Engineer: The binder covers a patch of helices, strands and loops, rich in arginine and lysine, on large ribosomal subunit protein eL18 from a Candidatus Bathyarchaeota archaeon.

The target, possibly one domain of that protein, is: MLVKKTNPQLIELVKILQKASRKNCAPIWSAILQSLLKPRKHMARVNVGRIARVTRGGDTVAVPGKVLGSGKINHQITVAALGFSSTAVKRITSTGGRCITIGKLLEENPRGNHVKIIR

The starting minibinder, 77 residues long, is: SEEEAKARFERIKAAFKEFRERKAEENGYSEEEEDGFEDMYEYFEEVEEEGDYPDDIDLEVFLSDENLEELLAILNQ

Structure prediction before any mutation:
């Protein structure tokens, strides 16, 4: 049996997402949760260029994993993720966008309206 | 196994160091290439800090097809 390293921040996020999905009648949080429950070795890694191709200015996206900085983005977006590379933060914020946590996204938008999931 | 995954990780890390040295000697690399390389170093640090070595590493998210082929050639020497 493998000894797992437990990330207490991820465990807390899982609990919060479970509650939010049920409380707010918002299946988006359940969908994000299912992606996060995958083994950490298989967590999504998504480059900003890919995000840019499927978004427009003003969009909000949730990435159940880490955002990487390769590619170009020329419009402002809000991206919520488990983490961001230093290059990803630079690329997103240079257009006026925001890099936030999934927990912060939930606080700001409990019903998950108009949030795209990208993995 | 865990030992095999760690060994594979260390081989990839060493090959990437050699690959970077070769690219720097040739003509350097673009800003977009540099972003991918920096992200890959951050990934290596993340794996080493966690101590949870993956069975497979998705190198395509960090490197162009051309650069990936070069890295794989070094790995297979």
């Amino acid at each position: 049996m493998l000894v797992k390293k437990t990330n207490p921040q991820l465990i807390e996020l899982v609990k919060i997402l479970q509650k939010a999905s049920r409380k707010n009648c918002a299946p988006i949080w359940s969908a994000i949760l299912q992606s996060l429950l995958k083994p950490r070795k298989h967590m999504a890694r998504v480059n900003v260029g890919r995000i840019a191709r499927v978004t427009r200015g003003g969009d909000t996206v949730a990435v159940p994993g880490k955002v990487l900085g390769s590619g170009k983005i020329n419009h402002q977006i809000t991206v919520a993720a488990l983490g961001f590379s230093s290059t990803a933060v630079k690329r997103i914020t240079s257009t006026g966008g925001r890099c936030i946590t999934i927990g912060k996204l939930l606080e700001e938008n409990p019903r998950g309206n108009h949030v795209k999931i990208i993995r | 196994s865990e030992e095999e995954a760690k060994a594979r990780f260390e081989r990839i890390k060493a090959a990437f160091k050699e690959f970077r040295e070769r690219k720097a000697e040739e003509n350097g690399y673009s800003e977009e290439e540099e972003d991918g390389f920096e992200d890959m170093y951050e990934y290596f640090e993340e794996v080493e800090e966690e101590g949870d070595y993956p069975d497979d590493i998705d190198l395509e998210v960090f490197l162009s097809d051309e650069n990936l082929e070069e890295l794989l050639a070094i790995l297979n020497q």

How do they meet?

Analyst: All structures and binding effects here are computed, and none is measured. The binder's acidic second helix runs past target Arg91, Thr87, Ser86, Ser85, Lys66 and Arg40. A binder loop carrying Val61 and Phe62 lies against target Leu68.

Engineer: What does p.Phe62Glu do in that loop?

Analyst: Predicted binding is much weaker. Binder Phe62 rests on target Leu68, and with glutamate there is no reliable placement of the binder. A charge is probably a poor substitute for a ring covering a hydrophobic side chain.

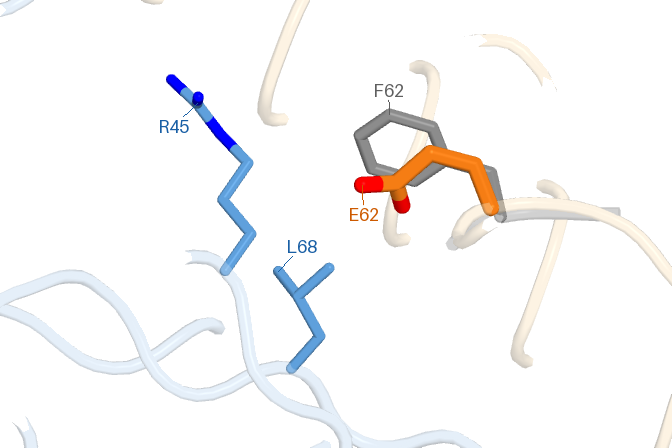
The p.Phe62Glu variant overlaid on the earlier pose near target Arg45 and Leu68, with the old side chain gray, the new one orange and target residues blue. Each close-up shows one of several predicted models, with close polar atoms joined by dashes; some don't hold up in repeat predictions, and the text doesn't count them.

Engineer: And p.Asp35Val, in the second helix?

Analyst: It is expected to be a stronger binder, and becomes the baseline. Binder Asp35 touches target Thr87 and pairs with Arg91, whereas valine packs against both Gly69 and Thr87. Binder Glu32 takes over the Arg91 salt bridge, which Glu31 also gives up. Binder Asp39 loses its hydrogen bond to target Thr87, and Glu50 leaves target Arg40. A compact nonpolar group seems to suit this spot while a neighbor supplies the charge.

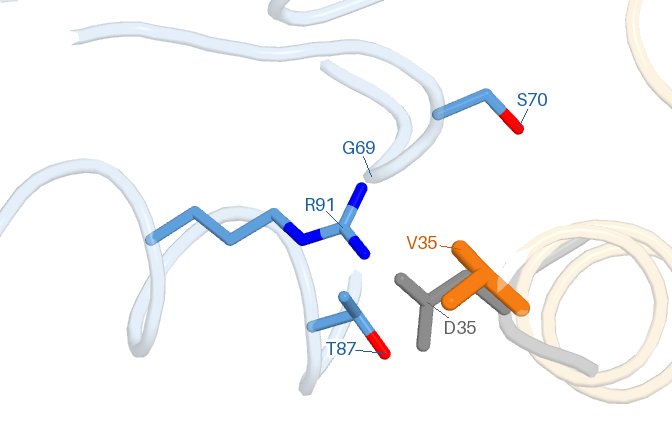
The p.Asp35Val swap with target Gly69, Ser70, Thr87 and Arg91.

Engineer: From there, what about p.Val35Thr/p.Phe62Ile?

Analyst: The predicted effect is strongly negative, with no dependable pose. Threonine puts a hydroxyl where valine meets target Gly69 and Thr87, and isoleucine removes the ring from target Leu68. Either could be responsible.

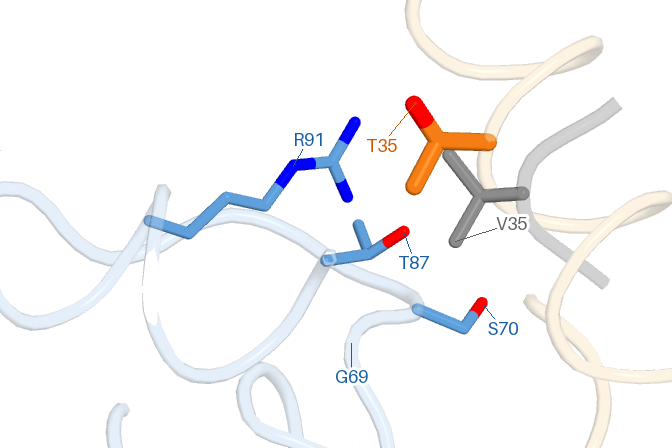
The p.Val35Thr swap with target Gly69, Ser70, Thr87 and Arg91.

Engineer: How does the loop swap p.Asp55Glu fare?

Analyst: Predicted binding is essentially unchanged, so the baseline stays. Both acids form a salt bridge with target Lys41, and the flexible lysine presumably accommodates the extra length.

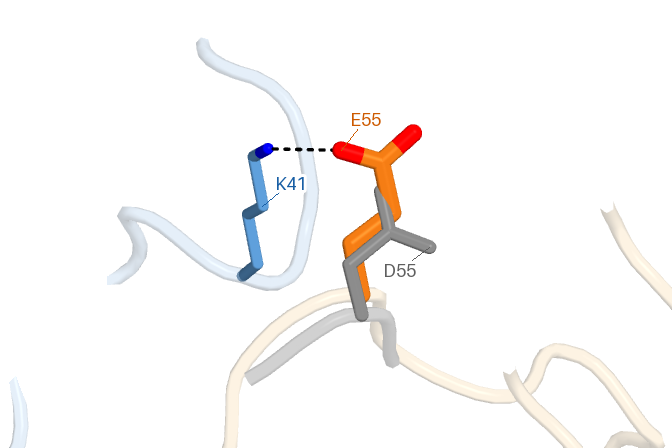
The p.Asp55Glu swap beside target Lys41.

Engineer: What about p.Leu68Ile, in the binder's own third helix?

Analyst: It is predicted to bind about equally well. Neither side chain keeps contact with the target. Binder Glu50 gains a salt bridge with target Arg40, to no evident benefit, and the swap is left behind.

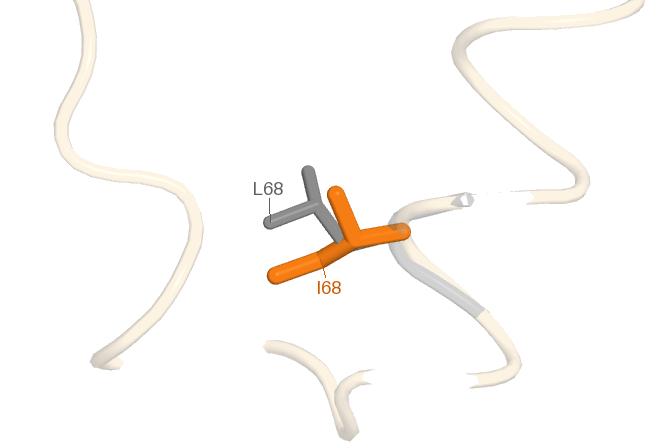
The binder's p.Leu68Ile swap, with no target residue near enough to draw.

Engineer: And p.Glu4Ala, in the first helix?

Analyst: The predicted effect is neutral, and it is not kept. Binder position 4 has no lasting target contact with either residue. The bridge from binder Glu50 to target Arg40 appears again, with as little consequence.

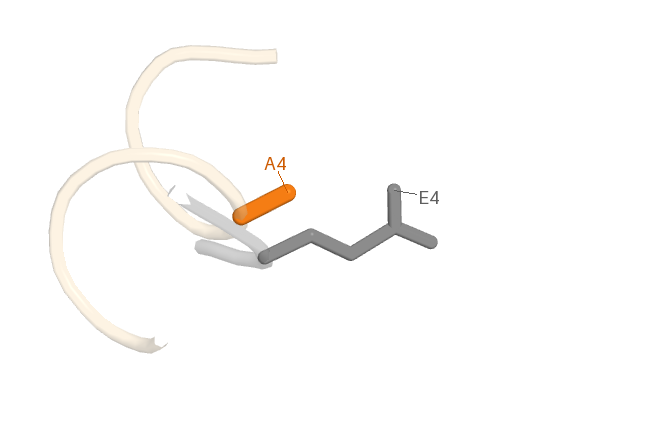
The p.Glu4Ala swap, with no target residue close enough to show.

Engineer: Back in the second helix, what does p.Glu32Leu/p.Val35Leu do?

Analyst: It is expected to be a far weaker binder, and no trustworthy pose emerges. In the baseline, binder Glu32 pairs with target Arg91 and hydrogen-bonds to the Gly71 backbone, and a leucine side chain can do neither. Binder Leu35 might also crowd target Gly69 and Thr87, but this step cannot separate the swaps.

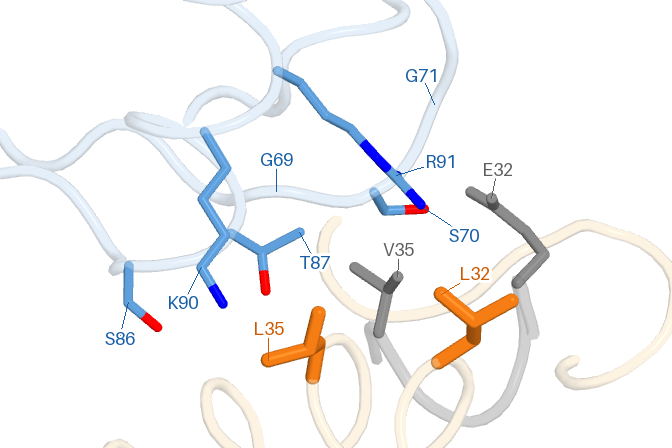
The p.Glu32Leu/p.Val35Leu swaps with target Gly69, Gly71, Thr87 and Arg91 among the surrounding residues.

Engineer: What comes of p.Glu32Lys/p.Pro54Gly?

Analyst: Predicted binding is reduced. Binder Lys32 loses the hold on target Gly71 and Arg91, plausibly because like charges repel. Binder Gly54 gives up proline's faint touch on target Lys41 and may loosen the loop. Salt bridges to target Lys41 and Lys66 vanish, and new bonds to Arg40 and Thr87 do not compensate. Neither swap can be singled out.

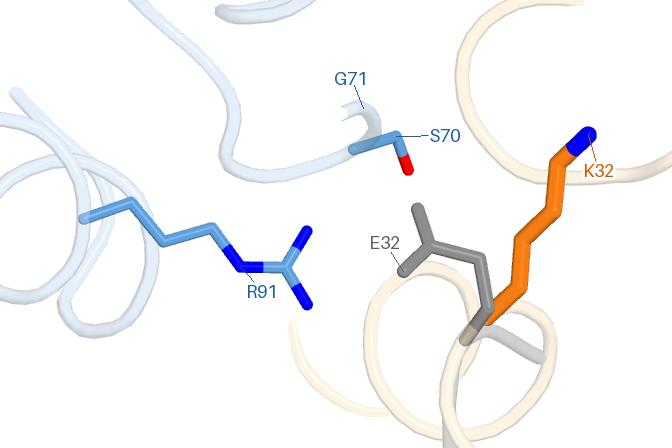
The p.Glu32Lys swap with target Ser70, Gly71 and Arg91.

Engineer: Does p.Asp52Glu change anything?

Analyst: Predicted binding stays about the same. This binder loop position holds no steady target contact with either acid, and the baseline keeps aspartate.

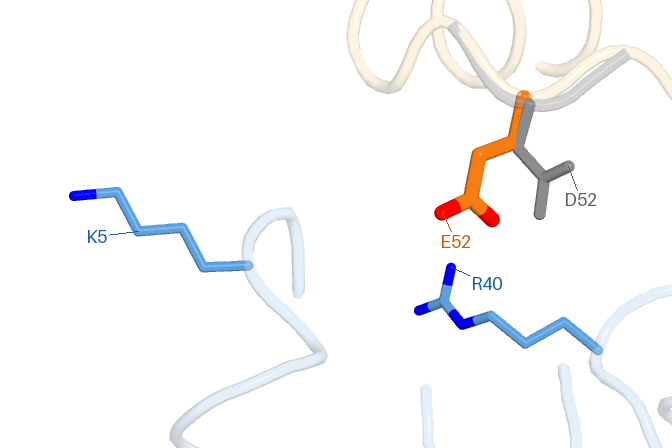
The p.Asp52Glu swap with target Lys5 and Arg40.

Engineer: What about p.Glu32Leu alone?

Analyst: It is predicted to bind much worse, again without a settled pose. Replacing the carboxylate that holds target Gly71 and Arg91 is enough to do this, so the earlier pair says little about leucine at binder position 35.

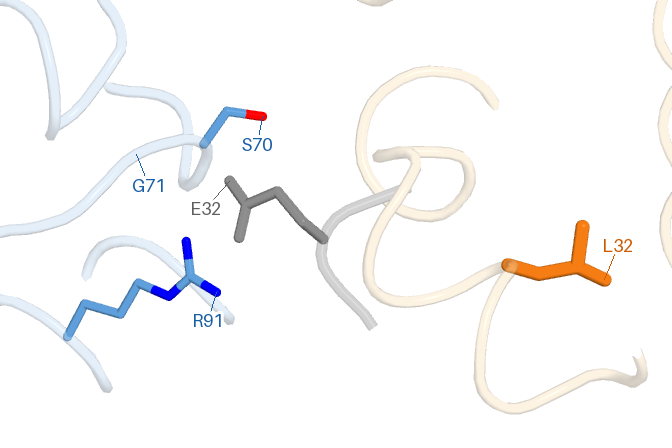
The p.Glu32Leu variant overlaid on the earlier pose, with target Ser70, Gly71 and Arg91.

Engineer: And p.Glu32Arg?

Analyst: The predicted effect is negative, by a wide margin. Binder Arg32 finds no stable partner, and binder Glu42 loses its salt bridge with target Lys66. Leucine, lysine and arginine all lack a group that can both accept the target's Gly71 hydrogen bond and pair with its Arg91, which suggests the acid is what matters.

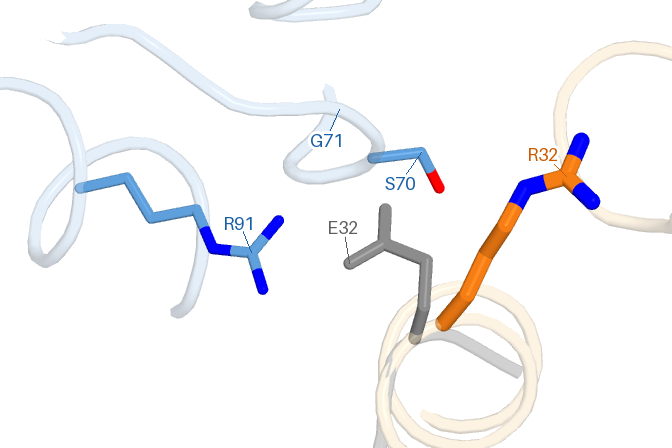
The p.Glu32Arg swap with target Ser70, Gly71 and Arg91.

Engineer: How about two amides in the second helix, p.Glu38Asn/p.Asp39Asn?

Analyst: Predicted binding is greatly reduced. Binder Glu38 only grazes target Thr87, and asparagine loses even that. Binder Asn39 still touches target Leu68 but lacks aspartate's hydrogen bonds to Ser85 and the Gly69 backbone. The binder shifts, its Glu42 losing contacts with target Ser85 and Ser86, and its Glu46 no longer resting on Lys66. Losing Asp39 seems the likelier cause, as an amide is a poorer acceptor than a carboxylate, but neither swap appears alone.

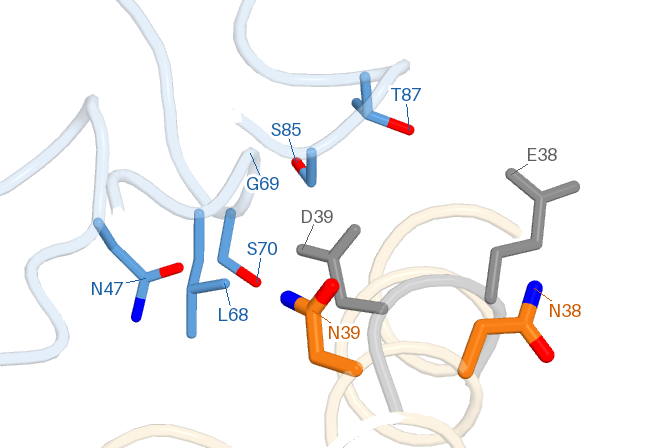
The p.Glu38Asn/p.Asp39Asn swaps with target Leu68, Gly69, Ser85 and Thr87 among the nearby residues.

Engineer: What does a bulky loop swap, p.Pro54Trp, do?

Analyst: Predicted binding is roughly unchanged, and it is not carried forward. Proline brushes target Lys41, while tryptophan makes no lasting contact. Binder Asp55 switches its salt bridge from target Lys41 to Arg45, where binder Ile57 also settles. The loop appears to trade one partner for another.

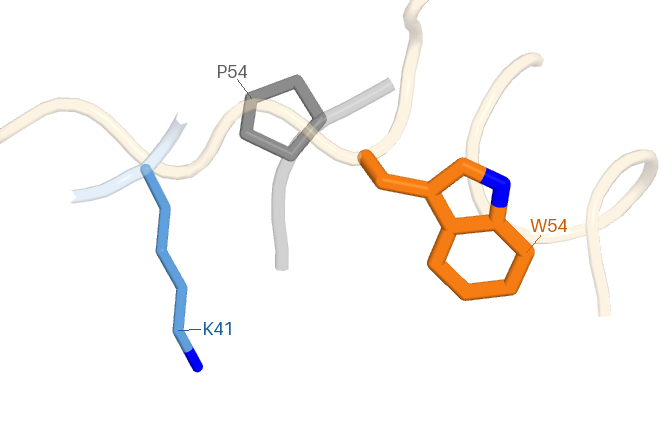
The p.Pro54Trp swap beside target Lys41.

Engineer: And p.Phe62Gln?

Analyst: Predicted binding is far weaker, and the binder has no convincing position on the target. Glutamine is neutral, so charge alone cannot explain the glutamate result. The shared loss is the nonpolar ring over target Leu68.

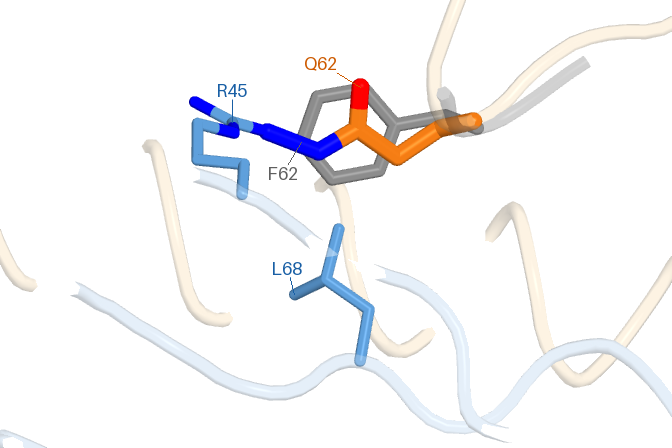
The p.Phe62Gln swap with target Arg45 and Leu68.

Engineer: What about p.Glu38Leu/p.Asp55Glu?

Analyst: Predicted binding is improved, and both swaps join Val35 in the baseline. Binder Leu38 packs against target Thr87, which glutamate only skims, and binder Asp39 regains its hydrogen bond to that threonine. Binder Glu55 now just brushes target Lys41, and the salt bridge from binder Glu42 to target Lys66 is gone. Since p.Asp55Glu alone is neutral, leucine probably supplies the gain, perhaps by covering the threonine's methyl group.

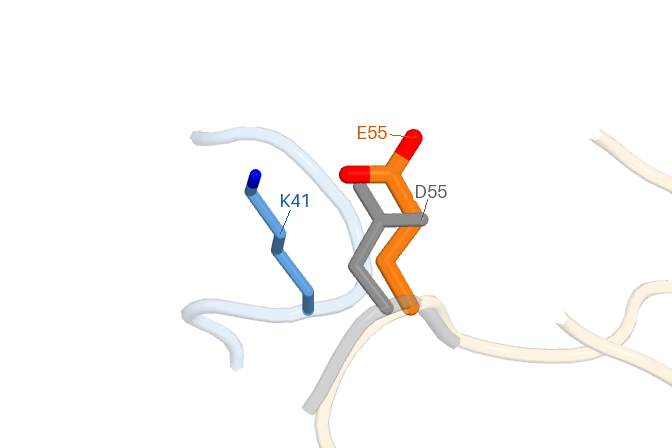
The p.Asp55Glu swap from this pair, beside target Lys41.

Engineer: On that baseline, how does p.Asp58Glu/p.Val61Asp fare?

Analyst: It is predicted to bind worse. Binder Asp61 keeps the backbone hydrogen bond to target Asn47 and gains a salt bridge with Arg45, but gives up valine's packing on target Leu68. Binder Glu58 and Phe62 also reach Arg45, the former only lightly, while binder Leu38 and Asp39 let go of target Thr87. The new charge pairing apparently does not repay these losses, though the swaps' shares are unknown.

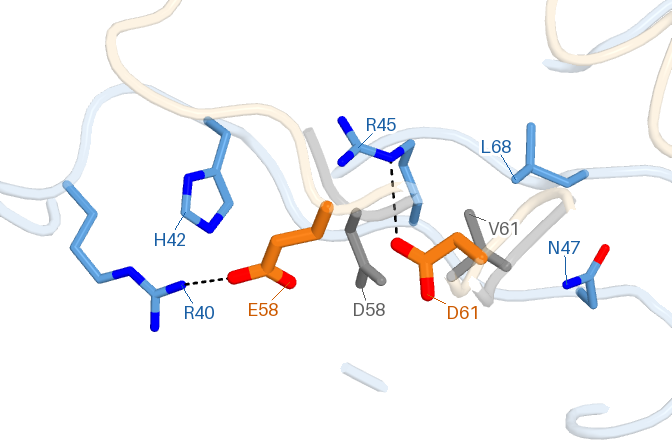
The p.Asp58Glu/p.Val61Asp swaps with target Arg45, Asn47 and Leu68 among the neighboring residues.

Engineer: What does p.Leu68Ile do in this background?

Analyst: Here the predicted effect is negative, unlike before. Binder position 68 still makes no steady target contact, while binder Glu46 gains a salt bridge with target Arg45 and Glu50 packs on Arg40. The contacts do not explain the decline.

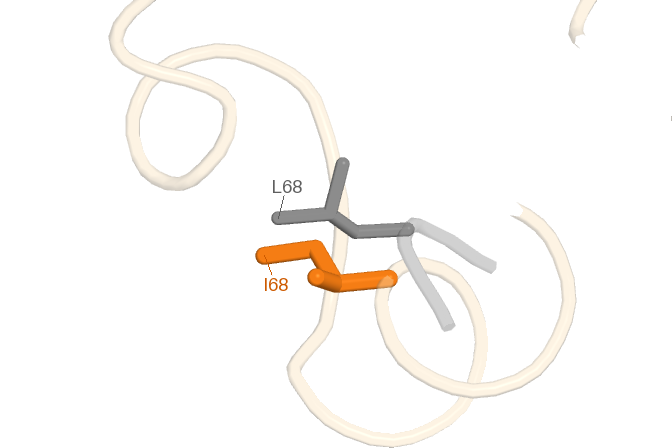
The binder's p.Leu68Ile swap in this background, with no target residue near enough to draw.

Engineer: And p.Glu3Ala/p.Arg20Val, in the first helix?

Analyst: It is expected to be a weaker binder. Neither position engages the target before or after, yet binder Leu38 and Asp39 lose their hold on target Thr87. An indirect effect through the binder's fold is possible, but the contacts do not show how.

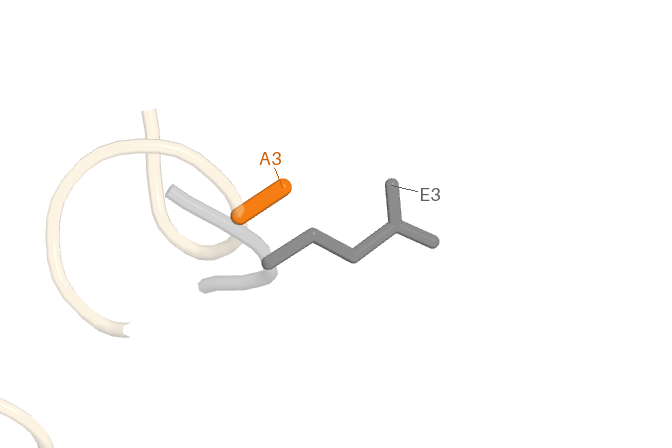
The p.Glu3Ala swap, with no target residue close enough to show.

Engineer: Which design comes out best overall?

Analyst: The one carrying p.Asp35Val/p.Glu38Leu/p.Asp55Glu. It is predicted to bind far better than the start, with a confidently modelled interface.

Its sequence is: SEEEAKARFERIKAAFKEFRERKAEENGYSEEEEVGFLDMYEYFEEVEEEGDYPEDIDLEVFLSDENLEELLAILNQ

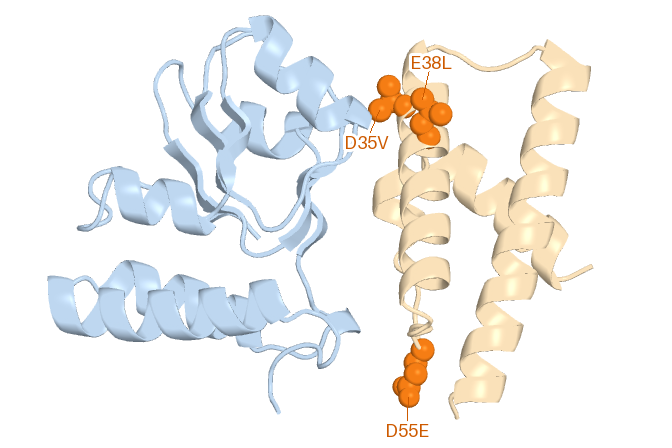
The whole final complex, with the target pale blue, the binder pale orange and the side chains that differ from the start as orange spheres.

Engineer: So what does this target want from a binder?

Analyst: The predictions favor acids at particular sites with nonpolar packing between them. Binder Glu32 holds target Gly71 and Arg91, and binder Asp39 hydrogen-bonds to target Gly69, Ser85 and Thr87. Binder Val35 and Leu38 cover target Thr87, while Val61 and the aromatic Phe62 cover target Leu68. Binder Glu42, Tyr43, Glu46 and Glu50 meet target Ser86, Arg45, Lys66 and Arg40 respectively, though no swap probes them.

The predictions disfavor a nonpolar or positive residue at binder position 32 and a polar one at 62. With less certainty, they argue against an amide at 39 or an acid at 61. Extra salt bridges to target Arg40 or Arg45 bring no predicted gain, and even swaps away from the interface can carry a cost.